# Designing a minibinder against an Asp23/Gls24 family protein

The target is an Asp23/Gls24 family envelope stress response protein from Actinomycetes.

Target sequence: MTDPNTTDRDQSEDIADAVVAIDGVVGLHGGMFGEAATYLPGRRIAGIRIGEDGTEVHVTLEFGVSVRETADAVRRTVAAMIDGPIHVTVEDIVRV

Starting binder: NPFTVRLPAKGGSPAARRRRLERALAFVREHFGSPLIIEALRKAIREGKPLVIPDARELDDNANRALLAVAEILKQ

Backbone model:
């Protein structure tokens, strides 16, 4: 019997969960104007936009990390989950 | 695949944001000398726009440390 609370997940939600689990990633970031998001019925997945030209992932990183290495870890993680080019944008760096 | 960094100087007036960018530029020139970060800061100041590193693959260790210092200064 299927759990009635979790029957339909969008791929953007799976990508978001995987990205926020990466060491050095504080969270997803919707862009300066909220423009980087996936809109679903009743909810918005910030920081993930899936399109014809690839997948955009927008993140906030933890202060002190290697930006290059952490962004590449994000790219590699997402590349394992969806076909096409992966574009990672670091939108903020914050202390936690 | 390119990795982009885009750091807005959030908060304050446009003049306050420009002053933080100018302080960051002076600090990077004095303590790091990273050409990549210096040019990105000069462009941000000149254009009145966020700091952008179009391809973060170009960040060597010194540039990464400079960028982290910039991120700190931009939040002051």
């Amino acid at each position: 019997m299927t759990d009635p609370n979790t029957t339909d997940r969008d791929q953007s939600e799976d990508i978001a969960d995987a990205v926020v689990a990466i060491d050095g990633v504080v969270g997803l970031h919707g862009g300066m104007f909220g423009e980087a998001a996936t809109y679903l019925p009743g909810r918005r997945i910030a920081g993930i936009r899936i399109g014809e030209d690839g997948t955009e992932v927008h993140v906030t990183l933890e202060f002190g990390v290697s930006v290059r290495e952490t962004a590449d870890a994000v790219r590699r993680t997402v590349a394992a989950m969806i076909d096409g080019p992966i574009h990672v944008t670091v939108e903020d760096i914050v202390r936690v | 695949n390119p990795f982009t960094v885009r750091l807005p100087a959030k908060g304050g007036s446009p003049a306050a944001r420009r002053r933080r960018l100018e302080r960051a530029l002076a600090f990077v020139r004095e303590h790091f000398g990273s050409p990549l970060i210096i040019e990105a800061l000069r462009k941000a100041i000149r254009e009145g726009k966020p700091l952008v590193i179009p391809d973060a693959r170009e960040l060597d260790d010194n540039a990464n440390r400079a960028l982290l210092a910039v991120a700190e200064i931009l939040k002051q």

Every structure and every change in binding described here is a computed prediction, not a measurement.

## The binder's first strand and nearby loops

What happens with N1->H at the binder's N terminus and L59->Q in one of its loops?

Result: Predicted affinity decreases, and the starting design remains the running best. H1 finds a contact with target R75. However, L59 rests against target V67 and makes a backbone hydrogen bond to R68, whereas Q59 only grazes R68. Losing that hydrophobic contact and hydrogen bond is a plausible cause, though the mutations are not tested separately.

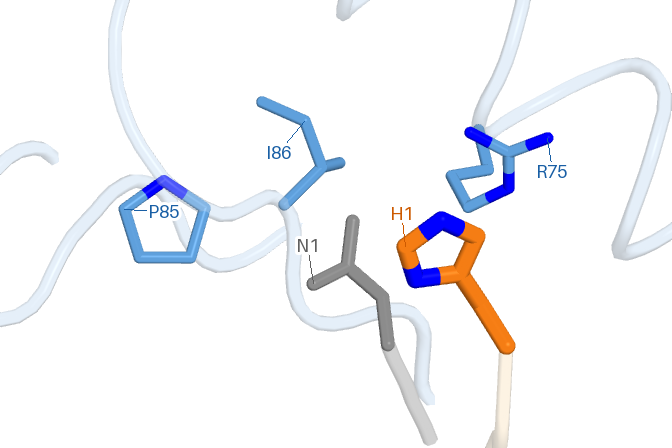
N1->H beside target R75, P85 and I86, with the old side chain gray, the new one orange and target residues blue. Here and below, any dashes link polar atoms that lie close in one sampled model; the description keeps to bonds found in a majority of the models.

How does the first strand respond to F3->R together with R6->V?

Result: Predicted affinity is about the same, and the variant is set aside. R3 lies against target A71, D72 and R75 as F3 does, adding a salt bridge to D72 but bringing its positive charge close to R75. V6 keeps the backbone hydrogen bond to target V90 and gives up the salt bridge to E91. The gains and losses may cancel.

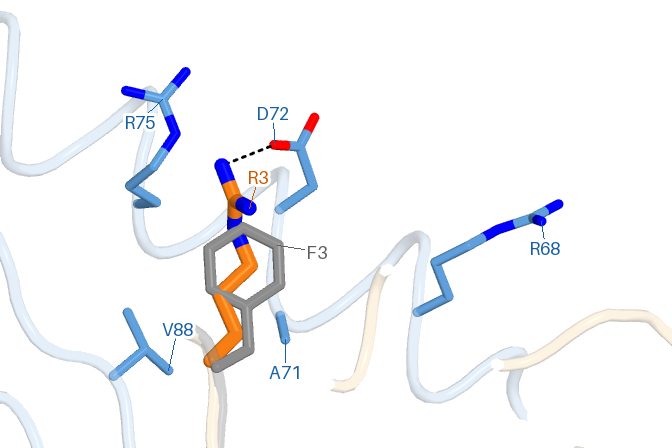
F3->R with target R68, A71, D72, R75 and V88.

What if the same strand takes T4->G and R6->F?

Result: The modelled interface deteriorates sharply. Backbone hydrogen bonds to target V88 and V90 survive, but the salt bridge to E91 goes, and binder N64 and K75 lose hydrogen bonds to the backbone of target V65 and I93, respectively. The previous variant tolerates losing that salt bridge, so glycine's flexibility or phenylalanine's bulk may matter more.

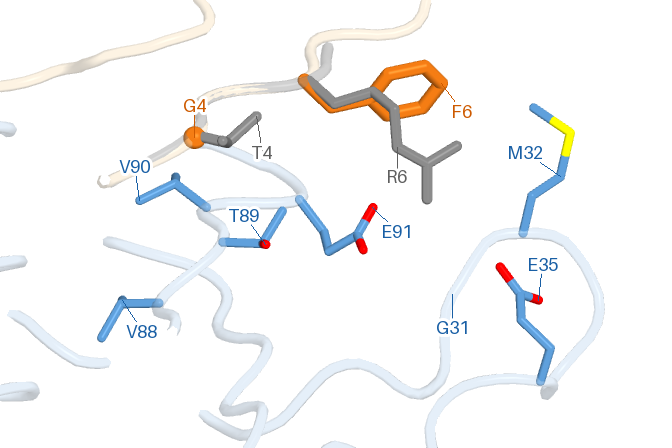
T4->G and R6->F with target M32, E35 and V88 through E91.

And T4->I in the strand, paired with D55->N in a loop?

Result: Predicted affinity decreases, so the starting design still stands. I4 preserves the backbone pairing and adds a contact with target T89, while position 55 has no lasting contact in either form. Binder R57 now sits near target R75, a possible source of repulsion, but the contacts offer no firm explanation.

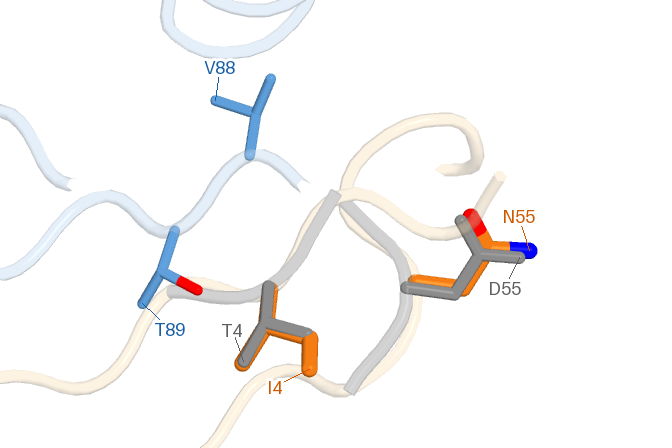
T4->I and D55->N with target V88 and T89.

What does P8->I do in the loop just after the strand?

Result: Predicted affinity increases, and this variant becomes the running best. Proline and isoleucine both touch target M32, and elsewhere binder L67 gains a contact with target I93. Isoleucine may suit the nonpolar methionine better, or removing proline's backbone constraint may let the binder settle more comfortably.

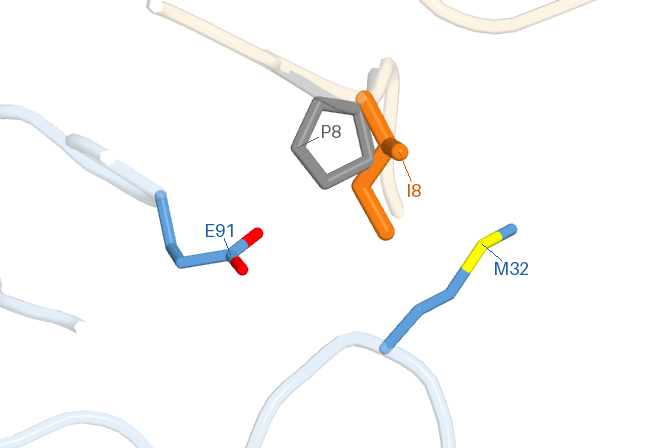
P8->I beside target M32 and E91.

## The binder's third helix, N terminus and loops

With I8 carried forward, what follows from V5->I in the strand and L67->Y in the third helix?

Result: There is a large decrease in predicted affinity. Position 5 trades its contact with target V90 for one with V67, and binder Y67 reaches target V67 as well as I93. Binder L7 and L59 lose contacts, and binder P2 loses its backbone hydrogen bond to target V88. Two larger side chains converging on one valine may crowd the interface.

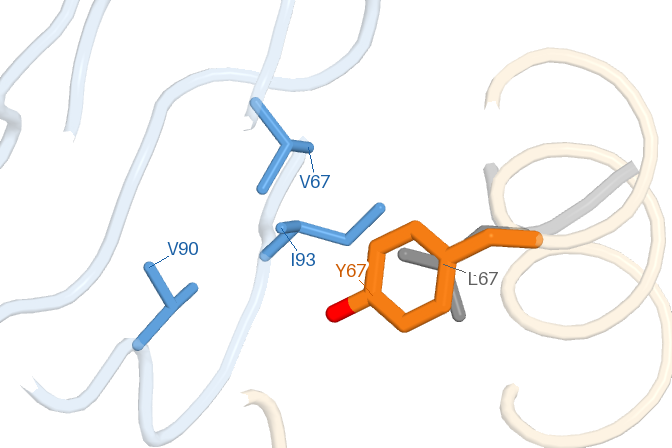
L67->Y among target V67, V90 and I93.

What about N1->Q alone, at the tip of the chain?

Result: The modelled interface deteriorates. N1 only brushes target H87, while Q1 settles against P85. Binder R6 gains a salt bridge to target E35 but leaves T89, and binder P2 loses its backbone bond to target V88. The longer side chain may win its contact at the expense of strand pairing.

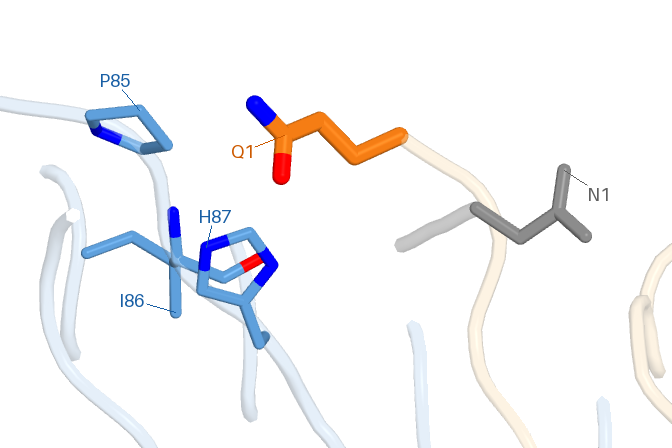
N1->Q near target P85, I86 and H87, with the old binder overlaid on the new pose.

Does E58->M, exchanging a charged loop residue for a nonpolar one, make a difference?

Result: Predicted affinity is essentially unchanged, and the running best keeps E58. Neither side chain holds a contact with the target, so methionine presumably has nothing there to bury itself against.

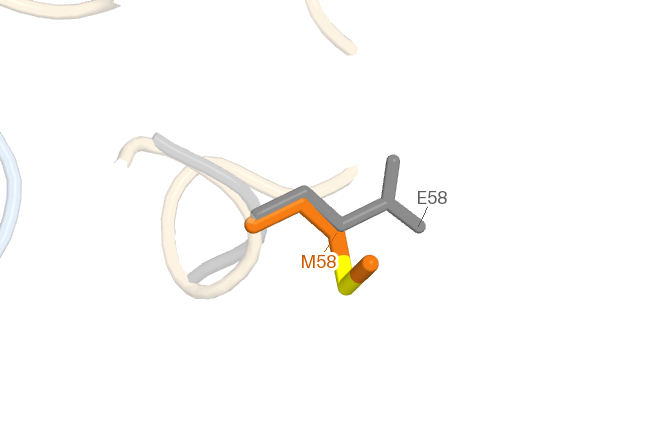
E58->M, with no target residue near enough to draw.

How does the binder fare with R6->K in the strand and L59->D in the loop?

Result: Predicted affinity decreases steeply. K6 keeps its backbone bond to target V90 but exchanges contacts with T89 and E91 for a salt bridge to E35. D59 lets go of target V67 and R68 altogether. This echoes the variant carrying Q59 and suggests that a polar side chain is a poor substitute for leucine here, although K6 may share the blame.

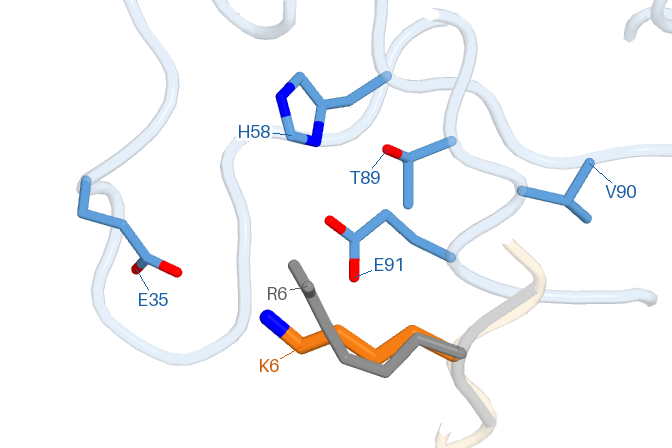
R6->K with target E35, H58, T89, V90 and E91.

What comes of R57->K, which preserves a positive charge in the same loop?

Result: The modelled interface deteriorates greatly. Both side chains merely skim target R68, so the local contacts do not explain it. Farther away, binder F3 moves from target R75 toward R68 and V88, and binder P2 loses its backbone bond to V88, which suggests an indirect effect.

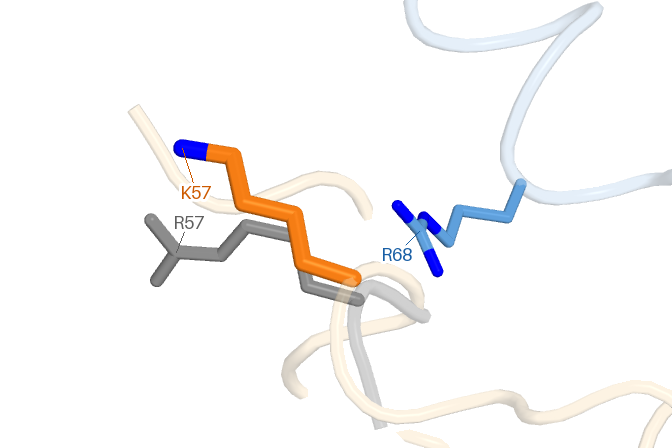
R57->K beside target R68.

What is the effect of N64->D, from amide to acid, in the third helix?

Result: Predicted affinity decreases by a wide margin. N64 hydrogen-bonds to the backbone of target V65 and V67. D64 keeps the V67 bond and gains one to S66, but loses V65. Asparagine's side chain can both donate and accept hydrogen bonds, whereas charged aspartate only accepts, so the missing donor is a likely cause. A new salt bridge from binder D61 to target R68 does not compensate.

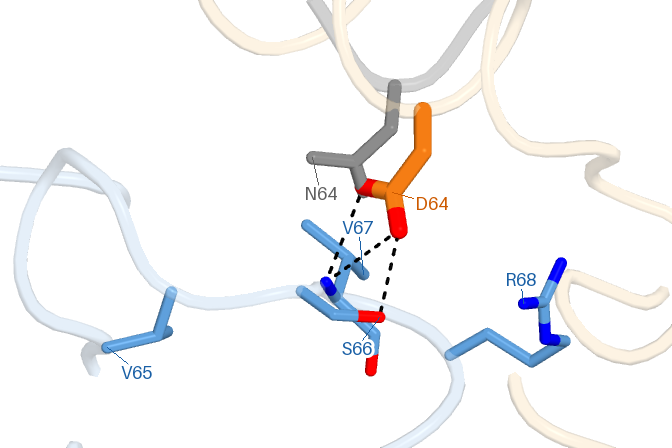
N64->D with target V65, S66, V67 and R68.

## The start of the strand and the target's helix

What happens when the strand begins with P2->R and F3->I?

Result: The modelled interface improves, and both mutations join I8 in the running best. Where P2 pairs with the backbone of target V88, R2 pairs with I86 as well and leans on H87. Binder N1 now also bonds to target I86 and touches P85. I3 keeps phenylalanine's contacts with target A71, D72 and R75. Proline lacks a backbone NH, so replacing it plausibly lets the strands pair over a longer stretch.

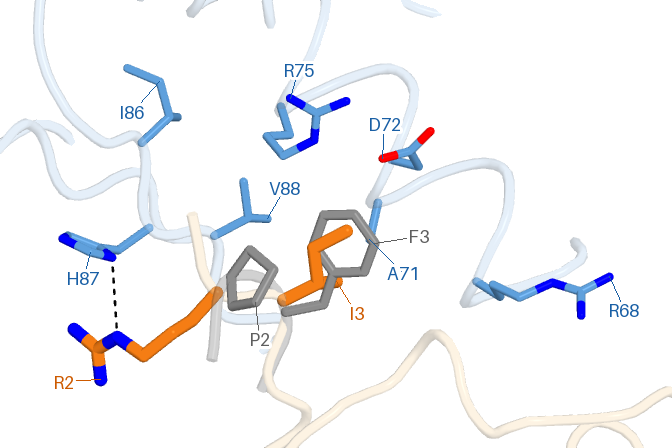
P2->R and F3->I with target A71, D72, R75, I86, H87 and V88.

What do aromatic rings bring, through I3->Y in the strand and R57->W in the loop?

Result: Predicted affinity decreases markedly. Y3 shifts from target D72 and R75 toward V67 and R68. W57 removes a positive charge near target R75 and lies against R68 and D72. Meanwhile, binder N1 loses its contact with target P85 and backbone bonds to I86 and H87. The rings may compete for room around R68 and disturb the strand's end, or losing binder R57 may itself be costly.

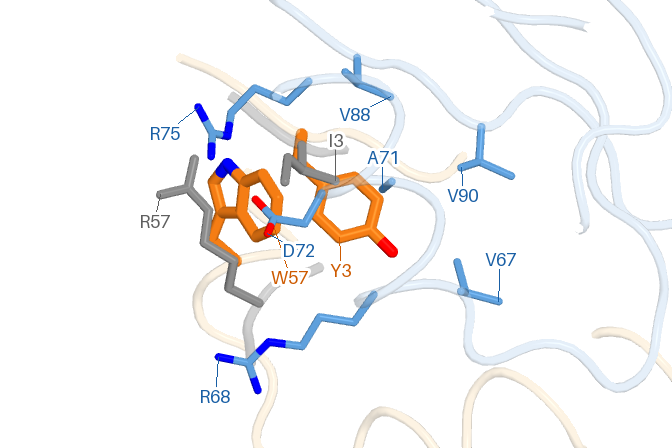
I3->Y and R57->W with target V67, R68, A71, D72 and R75.

What if R2->P restores the original proline while I3 stays?

Result: Predicted affinity decreases, so R2 is retained. Its backbone bonds to target I86 and V88 and its contact with H87 give way to a glancing touch on V88, and binder N1 loses backbone bonds too. This variant isolates position 2 and supports the idea that proline cuts the pairing short. It does not show that arginine is the only residue that would serve.

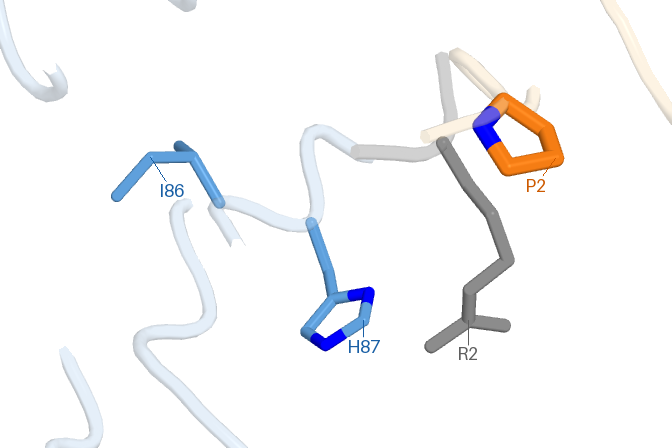
R2->P beside target I86 and H87.

## Both ends of the strand and the third helix

How does the design respond to I8->R in the loop and A71->S in the binder's third helix?

Result: Predicted affinity increases, and the running best takes both mutations. R8 keeps the contact with target M32 and adds a salt bridge to E91, while binder K10 loses its bridge to target D92. S71 touches target I93 just as alanine does. Arginine's long stem and charged tip seem well matched to a methionine beside a glutamate, but either mutation could be responsible.

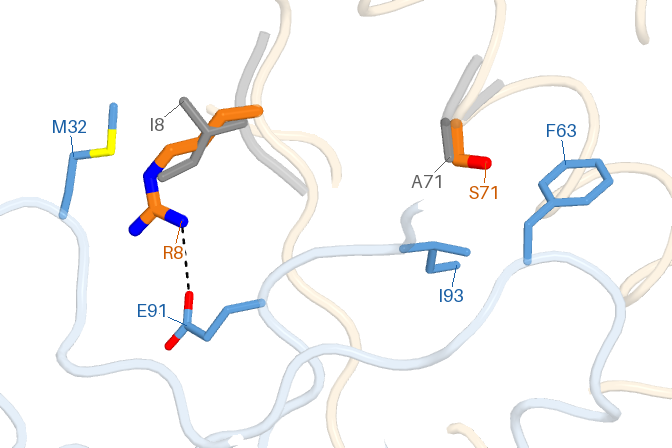
I8->R and A71->S with target M32, F63, E91 and I93.

What about L7->R in the strand, along with E72->Q in the helix?

Result: The modelled interface deteriorates severely, and the binder shifts on the target. L7 rests against target D92 and I93, while E72 touches target F63 and forms a salt bridge with R95. Neither replacement holds any contact, and binder L59 and N64 lose interactions as well. One or both original residues probably help hold the binder in position.

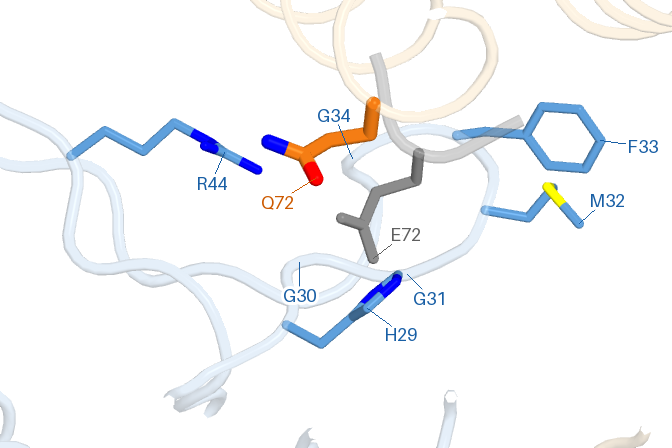
E72->Q with target H29 through G34 and R44, the old binder superimposed on the new pose.

What follows from I3->Q in the strand and R8->K just beyond it?

Result: Predicted affinity holds about level, and the running best keeps I3 and R8. Q3 makes only faint contact with the target's helix and V88. K8 stays against target M32 without the salt bridge to E91. The contacts do not explain why so little changes, and this cautions against crediting that salt bridge for the earlier gain.

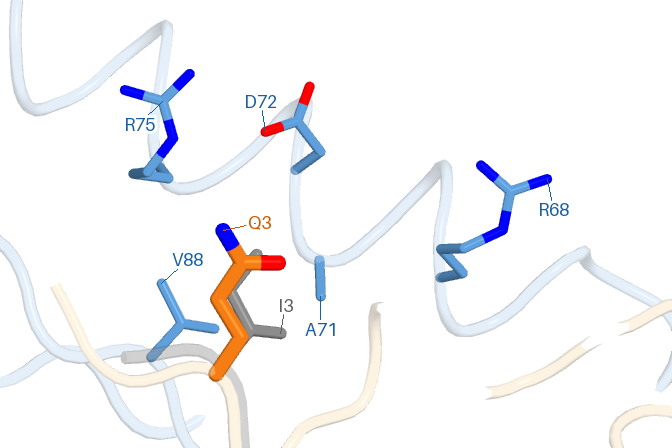
I3->Q with target R68, A71, D72, R75 and V88.

How does the third helix take L67->P and L68->H together?

Result: The modelled interface is about as good as before, and neither mutation is carried forward. Binder P67 still touches target V67. Binder H68 keeps leucine's contacts with target F63, G64 and I93, reaches V67, and hydrogen-bonds to the backbone of G64 and V65. These gains may offset contacts lost by binder L7 and L59, along with the strain proline usually brings to a helix.

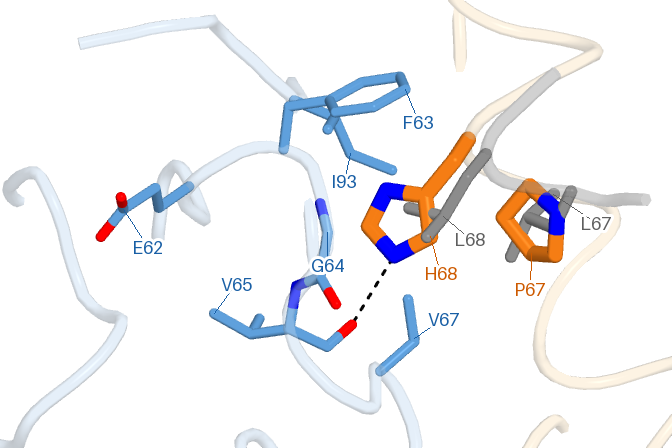
L67->P and L68->H with target F63, G64, V65, V67 and I93.

## The whole interface

The best design overall carries P2->R, F3->I, P8->R (by way of isoleucine) and A71->S. Its predicted affinity is far higher than that of the starting design, and its interface is modelled with confidence.

Final binder: NRITVRLRAKGGSPAARRRRLERALAFVREHFGSPLIIEALRKAIREGKPLVIPDARELDDNANRALLAVSEILKQ

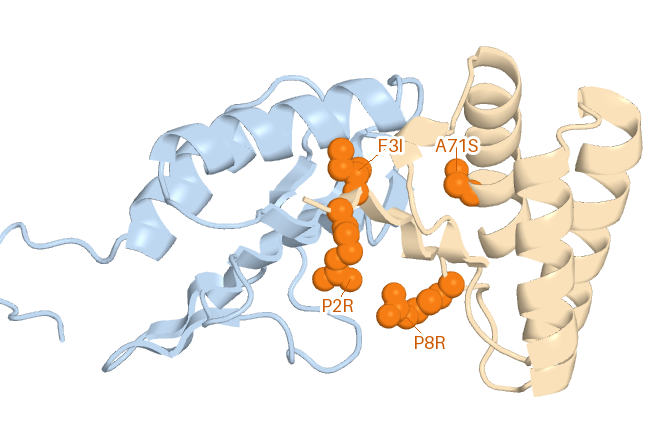
The final complex, with the target pale blue, the binder pale orange and side chains that differ from the start as orange spheres.

The predictions favor a binder whose first residues pair, backbone to backbone, with target I86, V88 and V90. Arginine does better than proline at binder position 2. Position 3, facing the target's helix, appears tolerant, since variants with arginine or glutamine hold level. At position 8, beside target M32, isoleucine improves on proline, and arginine or lysine serves alongside binder S71.

Around that strand, the predictions favor keeping nonpolar side chains at binder V5, L7 and L59, against target V90, I93 and V67, respectively, though this evidence comes from paired mutations. In the third helix, they favor an amide at position 64 to bond with the target's backbone. The best design also keeps binder L68 against target F63 and I93, and complementary charges at binder E72 and K75, facing target R95 and D92.

The clearest things to avoid, each tested alone, are binder Q1, P2, K57 and D64. Paired mutations also argue for caution with glycine in the strand, a polar residue at position 59, a charge at position 7, and tyrosines directed toward target V67.